Interviewer: What surface of the target does the binder cover?

Designer: A mostly helical patch and an adjoining loop on nitrogen regulatory protein P-II, from an unclassified Bacteroidota organism. The binder is a nanobody. Every structure and binding change here is computed, not observed.

Interviewer: The target sequence is MKLITLLAIEIYKEDIINILKKAGVMTFSYSKITGYRDNTIEALNSNWFGTEMNESESVFFLAFVQESMVDKVFELTNSFNDAQSSTSHIHIASISVEKTN

The starting nanobody, numbered sequentially rather than by an antibody scheme, is QVQLVESGGGLVQAGDSLRLACAASGITERIKYMGWFRQAPGKEREYIARILVILDRPYYADSVKGRYTISRDNAKNTAYLQMNSLKPEDTANYYCAASESPSAKEFEEEWKYWGQGTQVTVSS

Predicted structure:
């Protein structure tokens, strides 16, 4: 059992839903969140934030998945990211679950 | 190894709609994108739209956004271009294309396979 997290700007919400469904992940939860990035001169182009404020409207997804589904979710997520002209990416992680019900 | 055959072009009046089809055959398992370009007389070939096959996710050039819709029928291995509210400036040869590159976007050298083209003429 793995826990997958996906984090992105809110405009990608429907794309993440599509990714999960296409991977066979039929049960997941998501919430609107505030993204934060300090806009100092540290030179990153992966800016979550299109305004003077350091905050952005973002979405966070959680799904418990069988380990066999993980590679497909990553493949679809990476394919989506490669297709965008923007540097704003869906950030995905897989977490090992020590104990679950 | 991939063949693309366009159909559906013709002569229409301004304001009309038209649907182009592109049937793909051959060894298509490596295709990442199907897309459409157009070329008006005396102009360079212009990117119009592409669809990411694995997700059926469409992308559009700004020049046609809101008027054109790209879609795909997986069972028929066919991509479609629905063109609405046609204008005389939409007159061109329309080409279907396919790419094996995961990074293919607007540049025609990123596209490996091309159809023969279908003429769309929009009269005023």
């Amino acid at each position: 059992m793995k826990l997958i997290t996906l984090l992105a700007i809110e405009i990608y919400k429907e794309d993440i839903i599509n990714i999960l469904k296409k991977a066979g992940v039929m049960t997941f939860s998501y919430s609107k969140i505030t993204g934060y990035r300090d806009n100092t001169i540290e030179a990153l182009n992966s800016n979550w934030f299109g305004t003077e404020m350091n905050e952005s409207e973002s979405v966070f997804f959680l799904a418990f998945v069988q380990e066999s589904m993980v590679d497909k979710v990553f493949e679809l997520t990476n394919s989506f990211n490669d297709a965008q002209s923007s540097t704003s990416h869906i950030h995905i992680a897989s977490i090992s679950v020590e104990k679950t019900n | 190894q991939v063949q693309l055959v366009e159909s559906g072009g013709g002569l229409v009046q301004a304001g009309d709609s038209l649907r182009l089809a592109c049937a793909a055959s051959g060894i298509t398992e490596r295709i990442k994108y199907m897309g459409w370009f157009r070329q008006a007389p005396g102009k360079e070939r212009e990117y119009i739209a592409r669809i990411l096959v694995i997700l059926d996710r469409p992308y559009y050039a700004d020049s046609v956004k809101g008027r054109y819709t790209i879609s795909r029928d997986n069972a028929k291995n066919t991509a479609y271009l629905q063109m609405n509210s046609l204008k005389p400036e939409d007159t061109a040869n329309y080409y279907c294309a396919a790419s094996e590159s995961p990074s293919a976007k607007e540049f025609e050298e990123e596209w490996k396979y091309w159809g023969q083209g279908t003429q769309v003429t929009v009269s005023s």

How do they meet?

Designer: The nanobody's CDR2 loop lies across two helical stretches of the target, Asp15 to Lys22 and Lys72 to Ala83, and reaches Gln84 in the loop beyond. Each candidate mutates the baseline, the best nanobody so far.

Interviewer: What's your verdict on Leu55→Ser + Tyr59→Val: help, hindrance or neither?

Designer: A large predicted hindrance. Both positions are in CDR2. Leu55 packs against the target's Ile19, Lys22, Leu76 and Phe80, and its backbone hydrogen-bonds to Asn18. Tyr59 rests on the target's Ala83 and Gln84, hydrogen-bonding to the latter. The candidate has no reliable docked arrangement, plausibly because both replacements are too small.

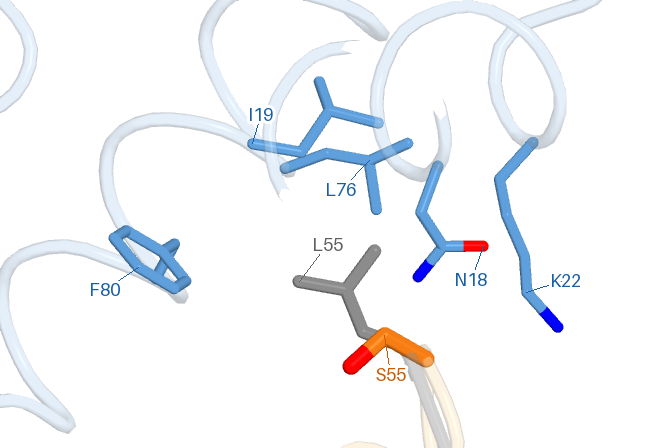
Leu55→Ser overlaid on the baseline pose near target Ile19, Leu76 and Phe80, with the old side chain gray, the new orange and target residues blue. In every panel, a dashed line is a polar contact in that particular model; the discussion ignores those that don't recur across predictions.

Interviewer: Does Tyr59→Ile + Lys105→Thr enhance binding?

Designer: No, predicted binding falls sharply, and the nanobody's placement becomes uncertain. Isoleucine cannot make Tyr59's side-chain hydrogen bond. Lys105, in CDR3, only grazes the target from Asp82 to Ser85, so I suspect the tyrosine more, though the pair can't be separated.

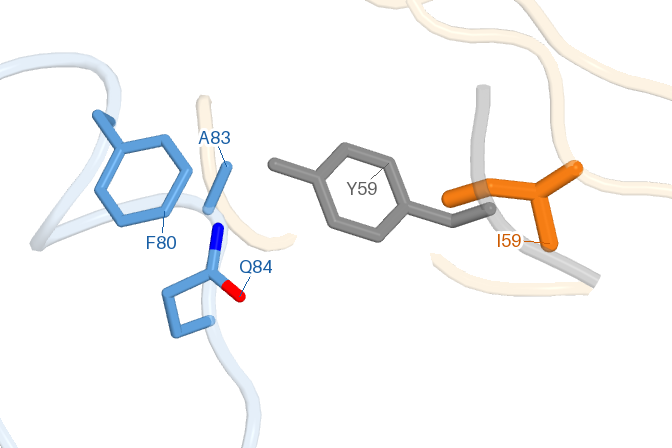
Tyr59→Ile beside target Phe80, Ala83 and Gln84.

Interviewer: What does Leu55→Lys + Arg57→Asn + Tyr59→Ile do to affinity?

Designer: It greatly reduces predicted affinity, leaving no trustworthy pose. Arg57, also in CDR2, forms a salt bridge with the target's Asp15, which neutral asparagine cannot. Lysine at 55 would bring positive charge to a greasy patch beside the target's Lys22, and the tyrosine goes too.

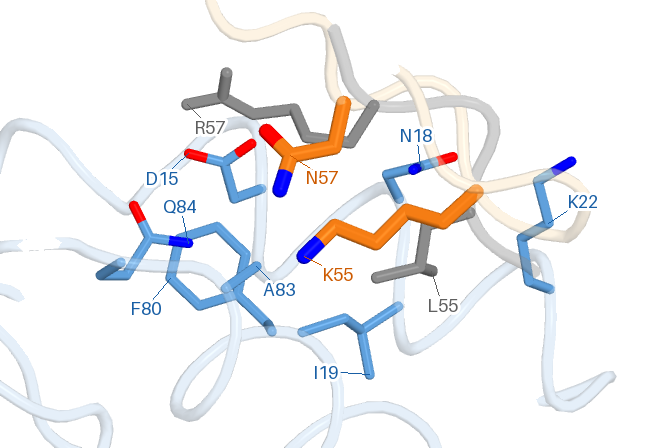
Leu55→Lys and Arg57→Asn overlaid on the baseline pose near target Asp15, Ile19 and Lys22.

Interviewer: What does Arg50→Asn + Leu55→Ile do to the strength of the complex?

Designer: It weakens the modelled complex severely, and no binding mode stands out. Arg50, at the start of CDR2, hydrogen-bonds to the backbone of the target's Ala83, and asparagine may not reach. Isoleucine keeps leucine's greasiness but branches nearer the backbone, so it may fit differently.

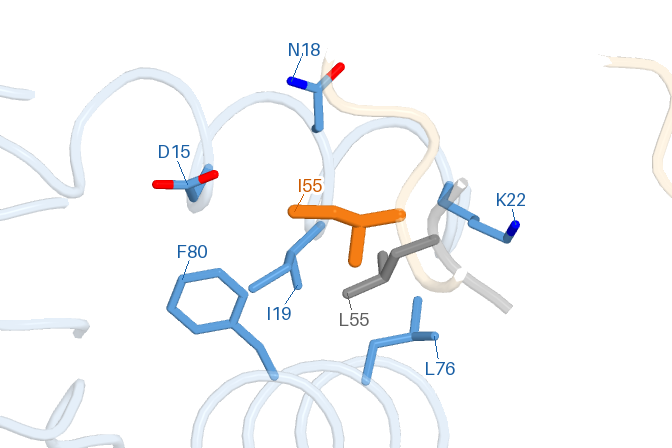
Leu55→Ile among target Asn18, Ile19, Lys22, Leu76 and Phe80.

Interviewer: Is Tyr33→Ile + Leu52→Pro + Asp56→Thr a help or a hindrance?

Designer: A major hindrance in the prediction, with the docking unresolved. Tyr33, in CDR1, just brushes the target's Ala83. In CDR2, Leu52 sits against the target's Ser79, and Asp56 forms a salt bridge with its Lys22. Threonine removes that charge, and proline could distort the loop.

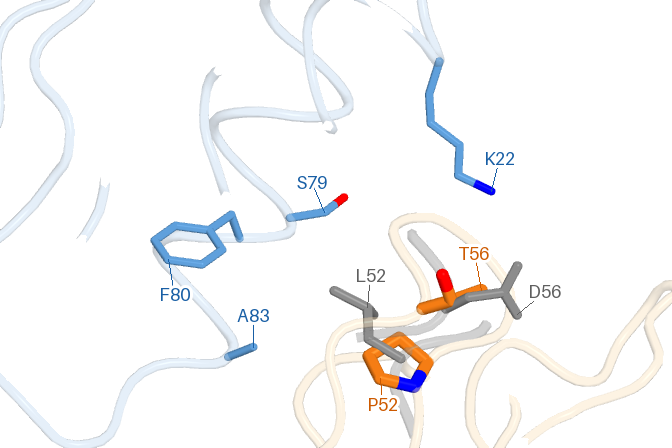
Leu52→Pro and Asp56→Thr overlaid on the baseline pose near target Lys22, Ser79 and Ala83.

Interviewer: Does Leu55→Tyr + Tyr59→Val improve binding?

Designer: No, it is expected to bind far worse, with no dependable pose. Tyrosine may be too bulky for leucine's place between the target's helices. But valine again gives up Tyr59's bond to the target's Gln84, which could suffice as an explanation.

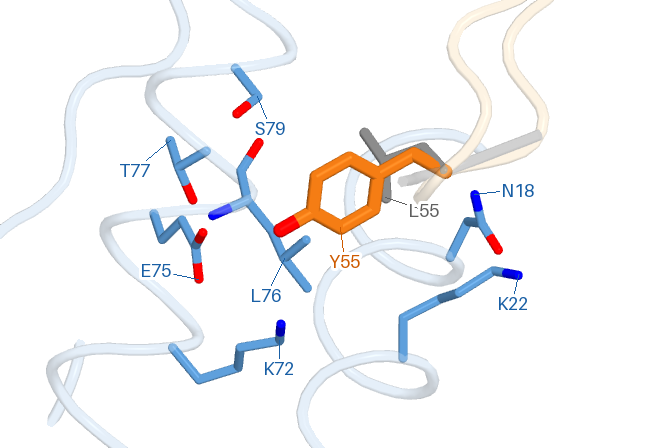
Leu55→Tyr overlaid on the baseline pose near target Asn18, Lys22, Glu75 and Leu76.

Interviewer: How does Ile54→Asn + Tyr59→Trp + Lys105→Arg affect affinity?

Designer: Predicted affinity drops steeply, and the fit is undetermined. Ile54, in CDR2, packs on the target's Glu75 and Leu76, where polar asparagine would offer less nonpolar surface. Tryptophan stays aromatic but has a different shape and no hydroxyl. Arginine preserves the charge at 105, making it the mildest change chemically.

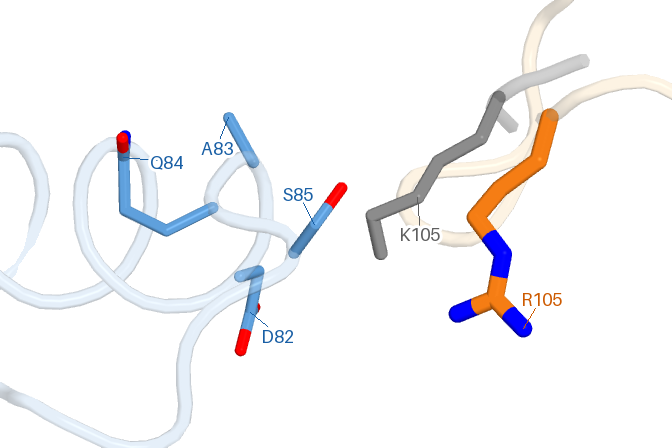
Lys105→Arg overlaid on the baseline pose beside target Asp82, Ala83, Gln84 and Ser85.

Interviewer: What does Leu55→Phe + Tyr59→Arg do to the complex?

Designer: It weakens it greatly in the model, which finds no convincing placement. Phenylalanine is hydrophobic, but its rigid ring may crowd the target's Ile19, Leu76 and Phe80. Arginine can donate hydrogen bonds, yet lacks the ring Tyr59 lays over the target's Ala83 and Gln84.

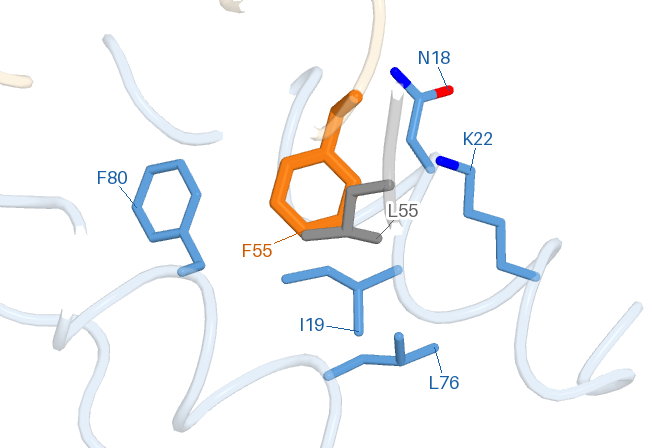
Leu55→Phe among target Ile19, Lys22, Leu76 and Phe80.

Interviewer: Your verdict on Glu29→Asp + Tyr33→Leu + Trp111→Tyr?

Designer: A predicted help, and it becomes the baseline. Position 29 in CDR1 and position 111 in CDR3 make no lasting target contact before or after, and Leu33 loses tyrosine's faint touch on the target's Ala83. The gains lie elsewhere: the nanobody's Leu52 now packs on Ala83, its Pro102 on Asp82, and its Lys105 on Gln84. The loops may settle differently, but no single mutation can be credited.

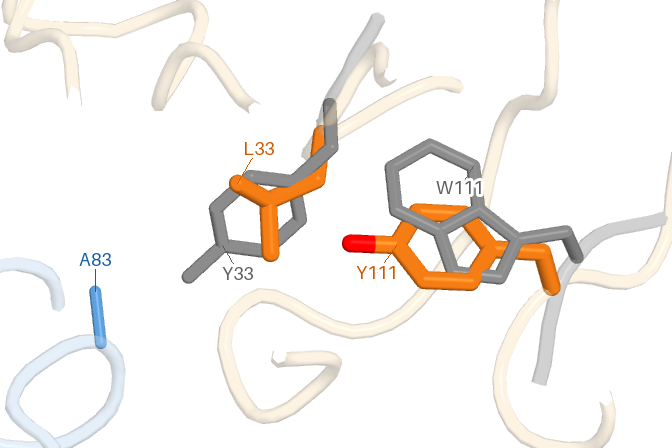
Tyr33→Leu and Trp111→Tyr, shown with target Ala83.

Interviewer: Does Leu52→Ile + Tyr59→Ser enhance binding?

Designer: No, computed binding is far poorer, and the orientation is in doubt. Leu52 now spans the target's Ser79 and Ala83, and isoleucine's different branching may spoil that fit. Serine keeps a hydroxyl at 59, but probably holds it too far from the target's Gln84.

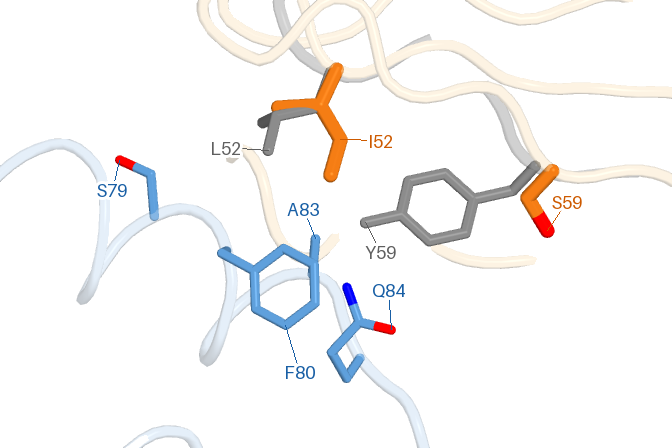
Leu52→Ile and Tyr59→Ser near target Ser79, Phe80, Ala83 and Gln84.

Interviewer: What happens to affinity with Leu52→Asn + Leu55→Ile?

Designer: A large predicted fall, with no settled complex. Asparagine puts a polar amide where Leu52 packs on the target's Ser79 and Ala83, while isoleucine reshapes the contact with the hydrophobic patch. Tyr59 is intact, so keeping it evidently isn't enough.

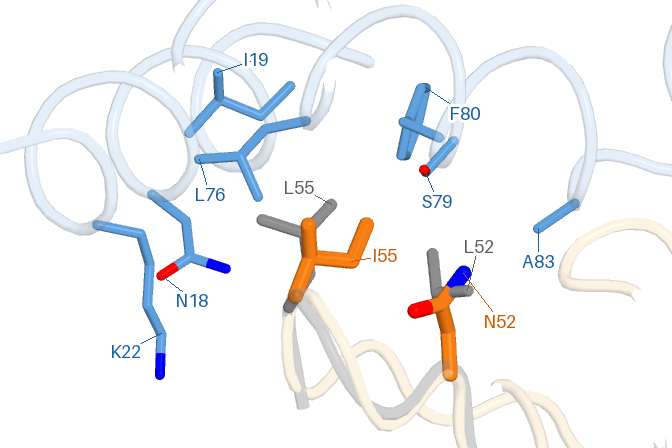
Leu52→Asn and Leu55→Ile overlaid on the baseline pose near target Ile19, Leu76, Ser79 and Phe80.

Interviewer: How does Arg50→Tyr + Leu52→Ile change the strength of the complex?

Designer: The modelled complex is much weaker and its geometry unreliable. Both original residues engage the target's Ala83, arginine by a backbone hydrogen bond and leucine by packing. A stiff tyrosine may be unable to copy arginine's flexible reach, though isoleucine could equally be responsible.

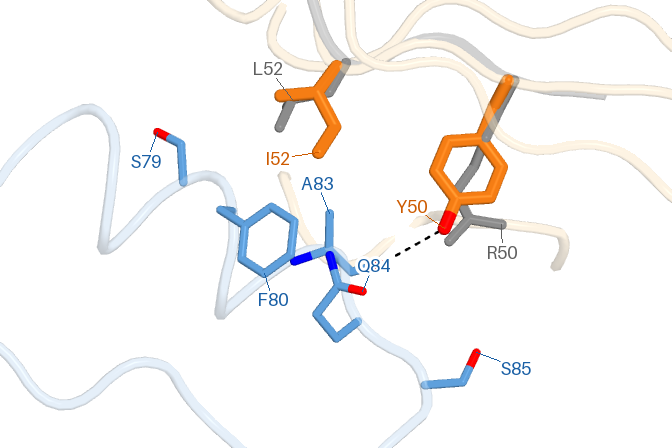
Arg50→Tyr and Leu52→Ile near target Ser79, Ala83 and Gln84.

Interviewer: Help, hindrance or neither for Leu55→Phe + Ser103→Arg?

Designer: A substantial predicted hindrance, without a credible pose. Ser103, in CDR3, only skims the target's Asp82. Arginine might pair with that acid, but no such benefit shows. Phenylalanine at 55 has now fared badly with different partners, hinting that leucine's shape matters as well as its greasiness.

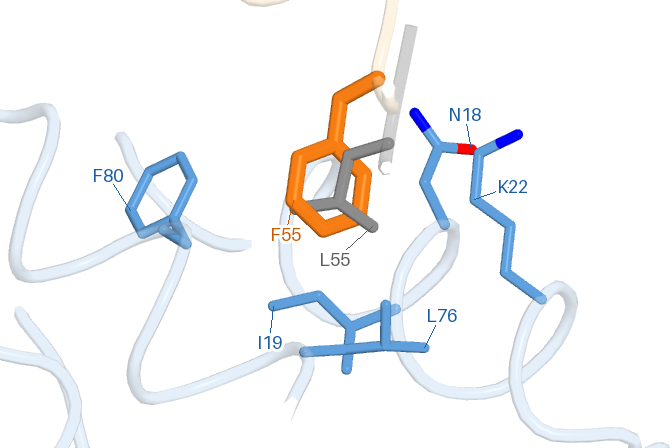
Leu55→Phe beside target Asn18, Ile19, Leu76 and Phe80.

Interviewer: Does Leu52→Ser + Pro102→Ala make binding stronger?

Designer: No, it is predicted to be much weaker, and the nanobody has no clear position. Serine strips away most of the surface Leu52 presents to the target's Ser79 and Ala83. Alanine removes the CDR3 proline ring resting on the target's Asp82. This pair alone can't tell us which matters.

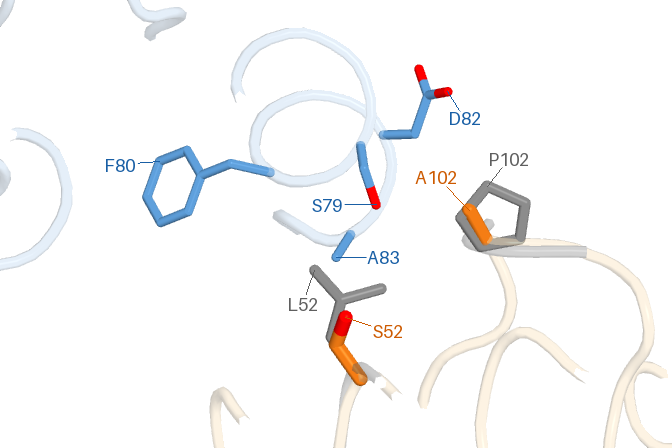
Leu52→Ser and Pro102→Ala near target Ser79, Asp82 and Ala83.

Interviewer: What does Lys32→Trp + Pro102→Ala + Glu110→Tyr do to affinity?

Designer: It reduces predicted affinity. Trp32, in CDR1, packs on the target's Ser79, where lysine had no stable contact. Ala102 keeps the packing on Asp82 and adds Ala83, while CDR3 position 110 still has no regular partner. The nanobody's Arg50 gains a hydrogen bond to Ser85, but its Lys105 loses both a hydrogen bond to Asp82's backbone and packing on Ser85. Those losses may outweigh the gains.

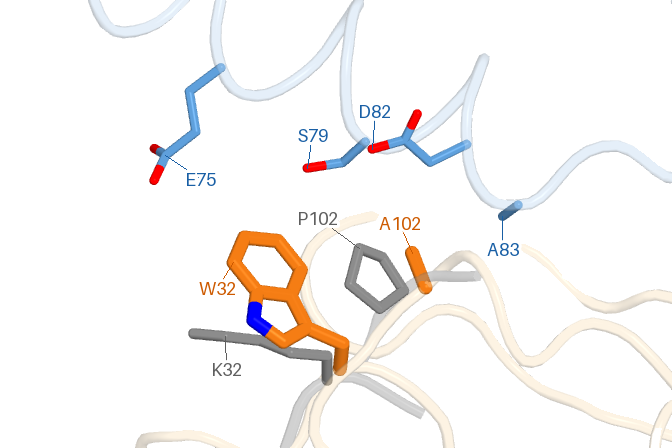
Lys32→Trp and Pro102→Ala near target Glu75, Ser79, Asp82 and Ala83.

Interviewer: What is the effect of Asp56→Pro + Tyr59→Arg on the complex?

Designer: It is severely weakened in the prediction, with no well-defined docking. Proline cannot form Asp56's salt bridge to the target's Lys22, and it constrains the backbone next to Leu55. Arginine again removes the ring lying on the target's Ala83 and Gln84.

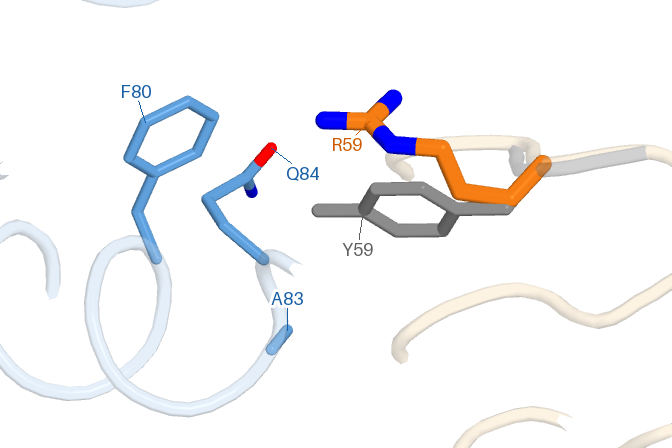
Tyr59→Arg overlaid on the baseline pose near target Phe80, Ala83 and Gln84.

Interviewer: What's your verdict on Pro102→Ala + Glu108→Pro?

Designer: A predicted help, and both carry forward. The contacts don't explain it. Proline's packing on the target's Asp82 gives way to alanine's light touch on Ser79, Asp82 and Ala83, and position 108 has no persistent contact either way. Moving a proline might reshape CDR3. Since alanine is tolerated here, its earlier partners look likelier causes of those setbacks.

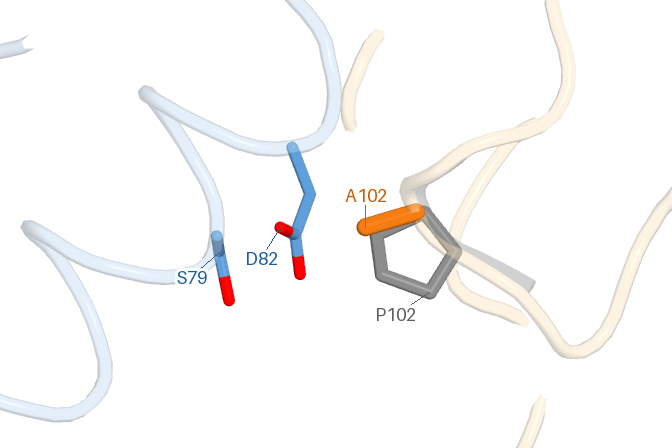
Pro102→Ala beside target Ser79 and Asp82.

Interviewer: Does Leu33→Met + Ala102→Ser enhance binding?

Designer: Yes, predicted binding improves, making this the baseline. Met33 packs on the target's Ala83, which leucine didn't consistently reach. Ser102 turns alanine's glancing contacts into packing on the target's Ser79, a hydrogen bond to Asp82 and a backbone-to-backbone hydrogen bond with Ala83. A small hydroxyl side chain plausibly suits that acidic spot, though either mutation could drive the gain.

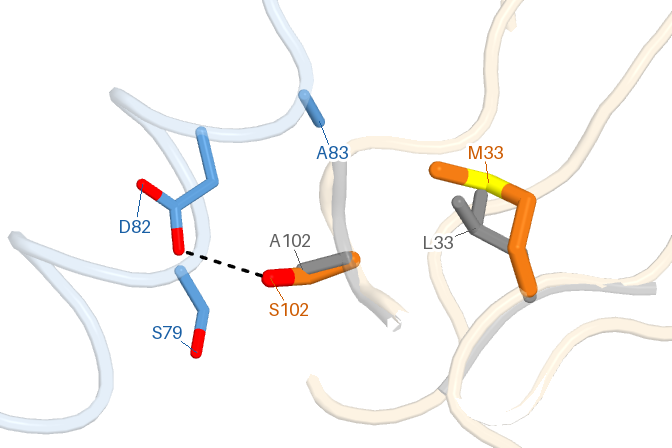
Leu33→Met and Ala102→Ser near target Ser79, Asp82 and Ala83.

Interviewer: What does Leu52→Phe + Ser102→Ile do to affinity?

Designer: It cuts predicted affinity sharply. Phe52 still packs on the target's Ser79 and Ala83. Ile102 packs on Ser79 and Asp82, but serine's hydrogen bonds are gone. The nanobody's Ile54 loses Glu75 and Leu76, and its Tyr59 stops packing on Ala83. New hydrogen bonds, from its Lys105 to Gln84's backbone and its Glu106 to Ser85, don't compensate. The added bulk may tilt the nanobody away from the helix.

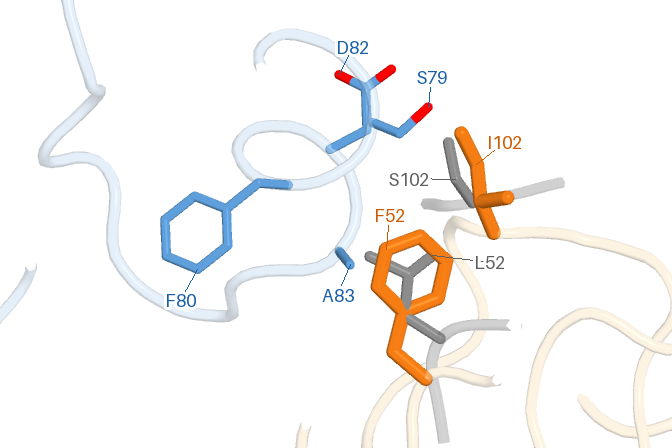
Leu52→Phe and Ser102→Ile near target Ser79, Phe80, Asp82 and Ala83.

Interviewer: Which design comes out best overall?

Designer: The one carrying Glu29→Asp + Tyr33→Met + Pro102→Ser + Glu108→Pro + Trp111→Tyr relative to the start. It is predicted to bind far better, with a confidently modelled interface. Its sequence is QVQLVESGGGLVQAGDSLRLACAASGITDRIKMMGWFRQAPGKEREYIARILVILDRPYYADSVKGRYTISRDNAKNTAYLQMNSLKPEDTANYYCAASESSSAKEFPEEYKYWGQGTQVTVSS

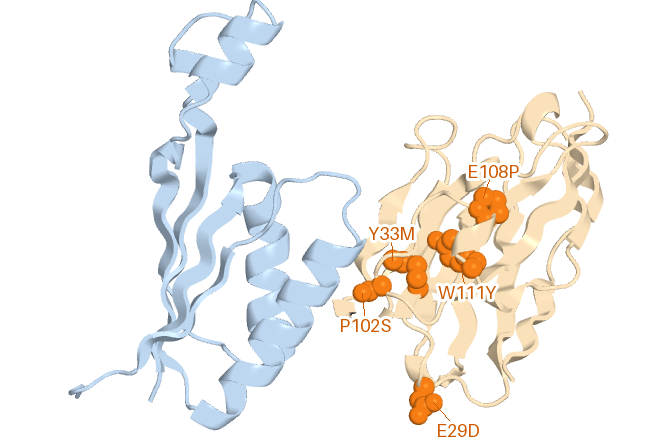
The final complex, with the target pale blue, the binder pale orange and side chains differing from the start as orange spheres.

Interviewer: So what does this target want from a binder?

Designer: The predictions favor keeping CDR2 intact. That means leucine at 55 for the target's Ile19, Leu76 and Phe80, with nonpolar Leu52 and Ile54 along the helix. It means opposite charges for the target's Lys22 and Asp15, supplied by Asp56 and Arg57, plus Arg50 reaching Ala83's backbone and Tyr59 packing and hydrogen-bonding at Gln84. Every candidate that alters CDR2 fares far worse, although mutations always come in combination, so no position is individually proven essential.

The room for improvement lies in CDR1 and CDR3. There the predictions favor a flexible, nonpolar Met33 against the target's Ala83, a small hydrogen-bonding Ser102 beside Asp82, and Lys105 bonded to Asp82's backbone. They argue against shrinking, enlarging or rebranching the CDR2 leucines, removing its charges, adding bulk at 52 and 102 together, or trading established contacts for new ones.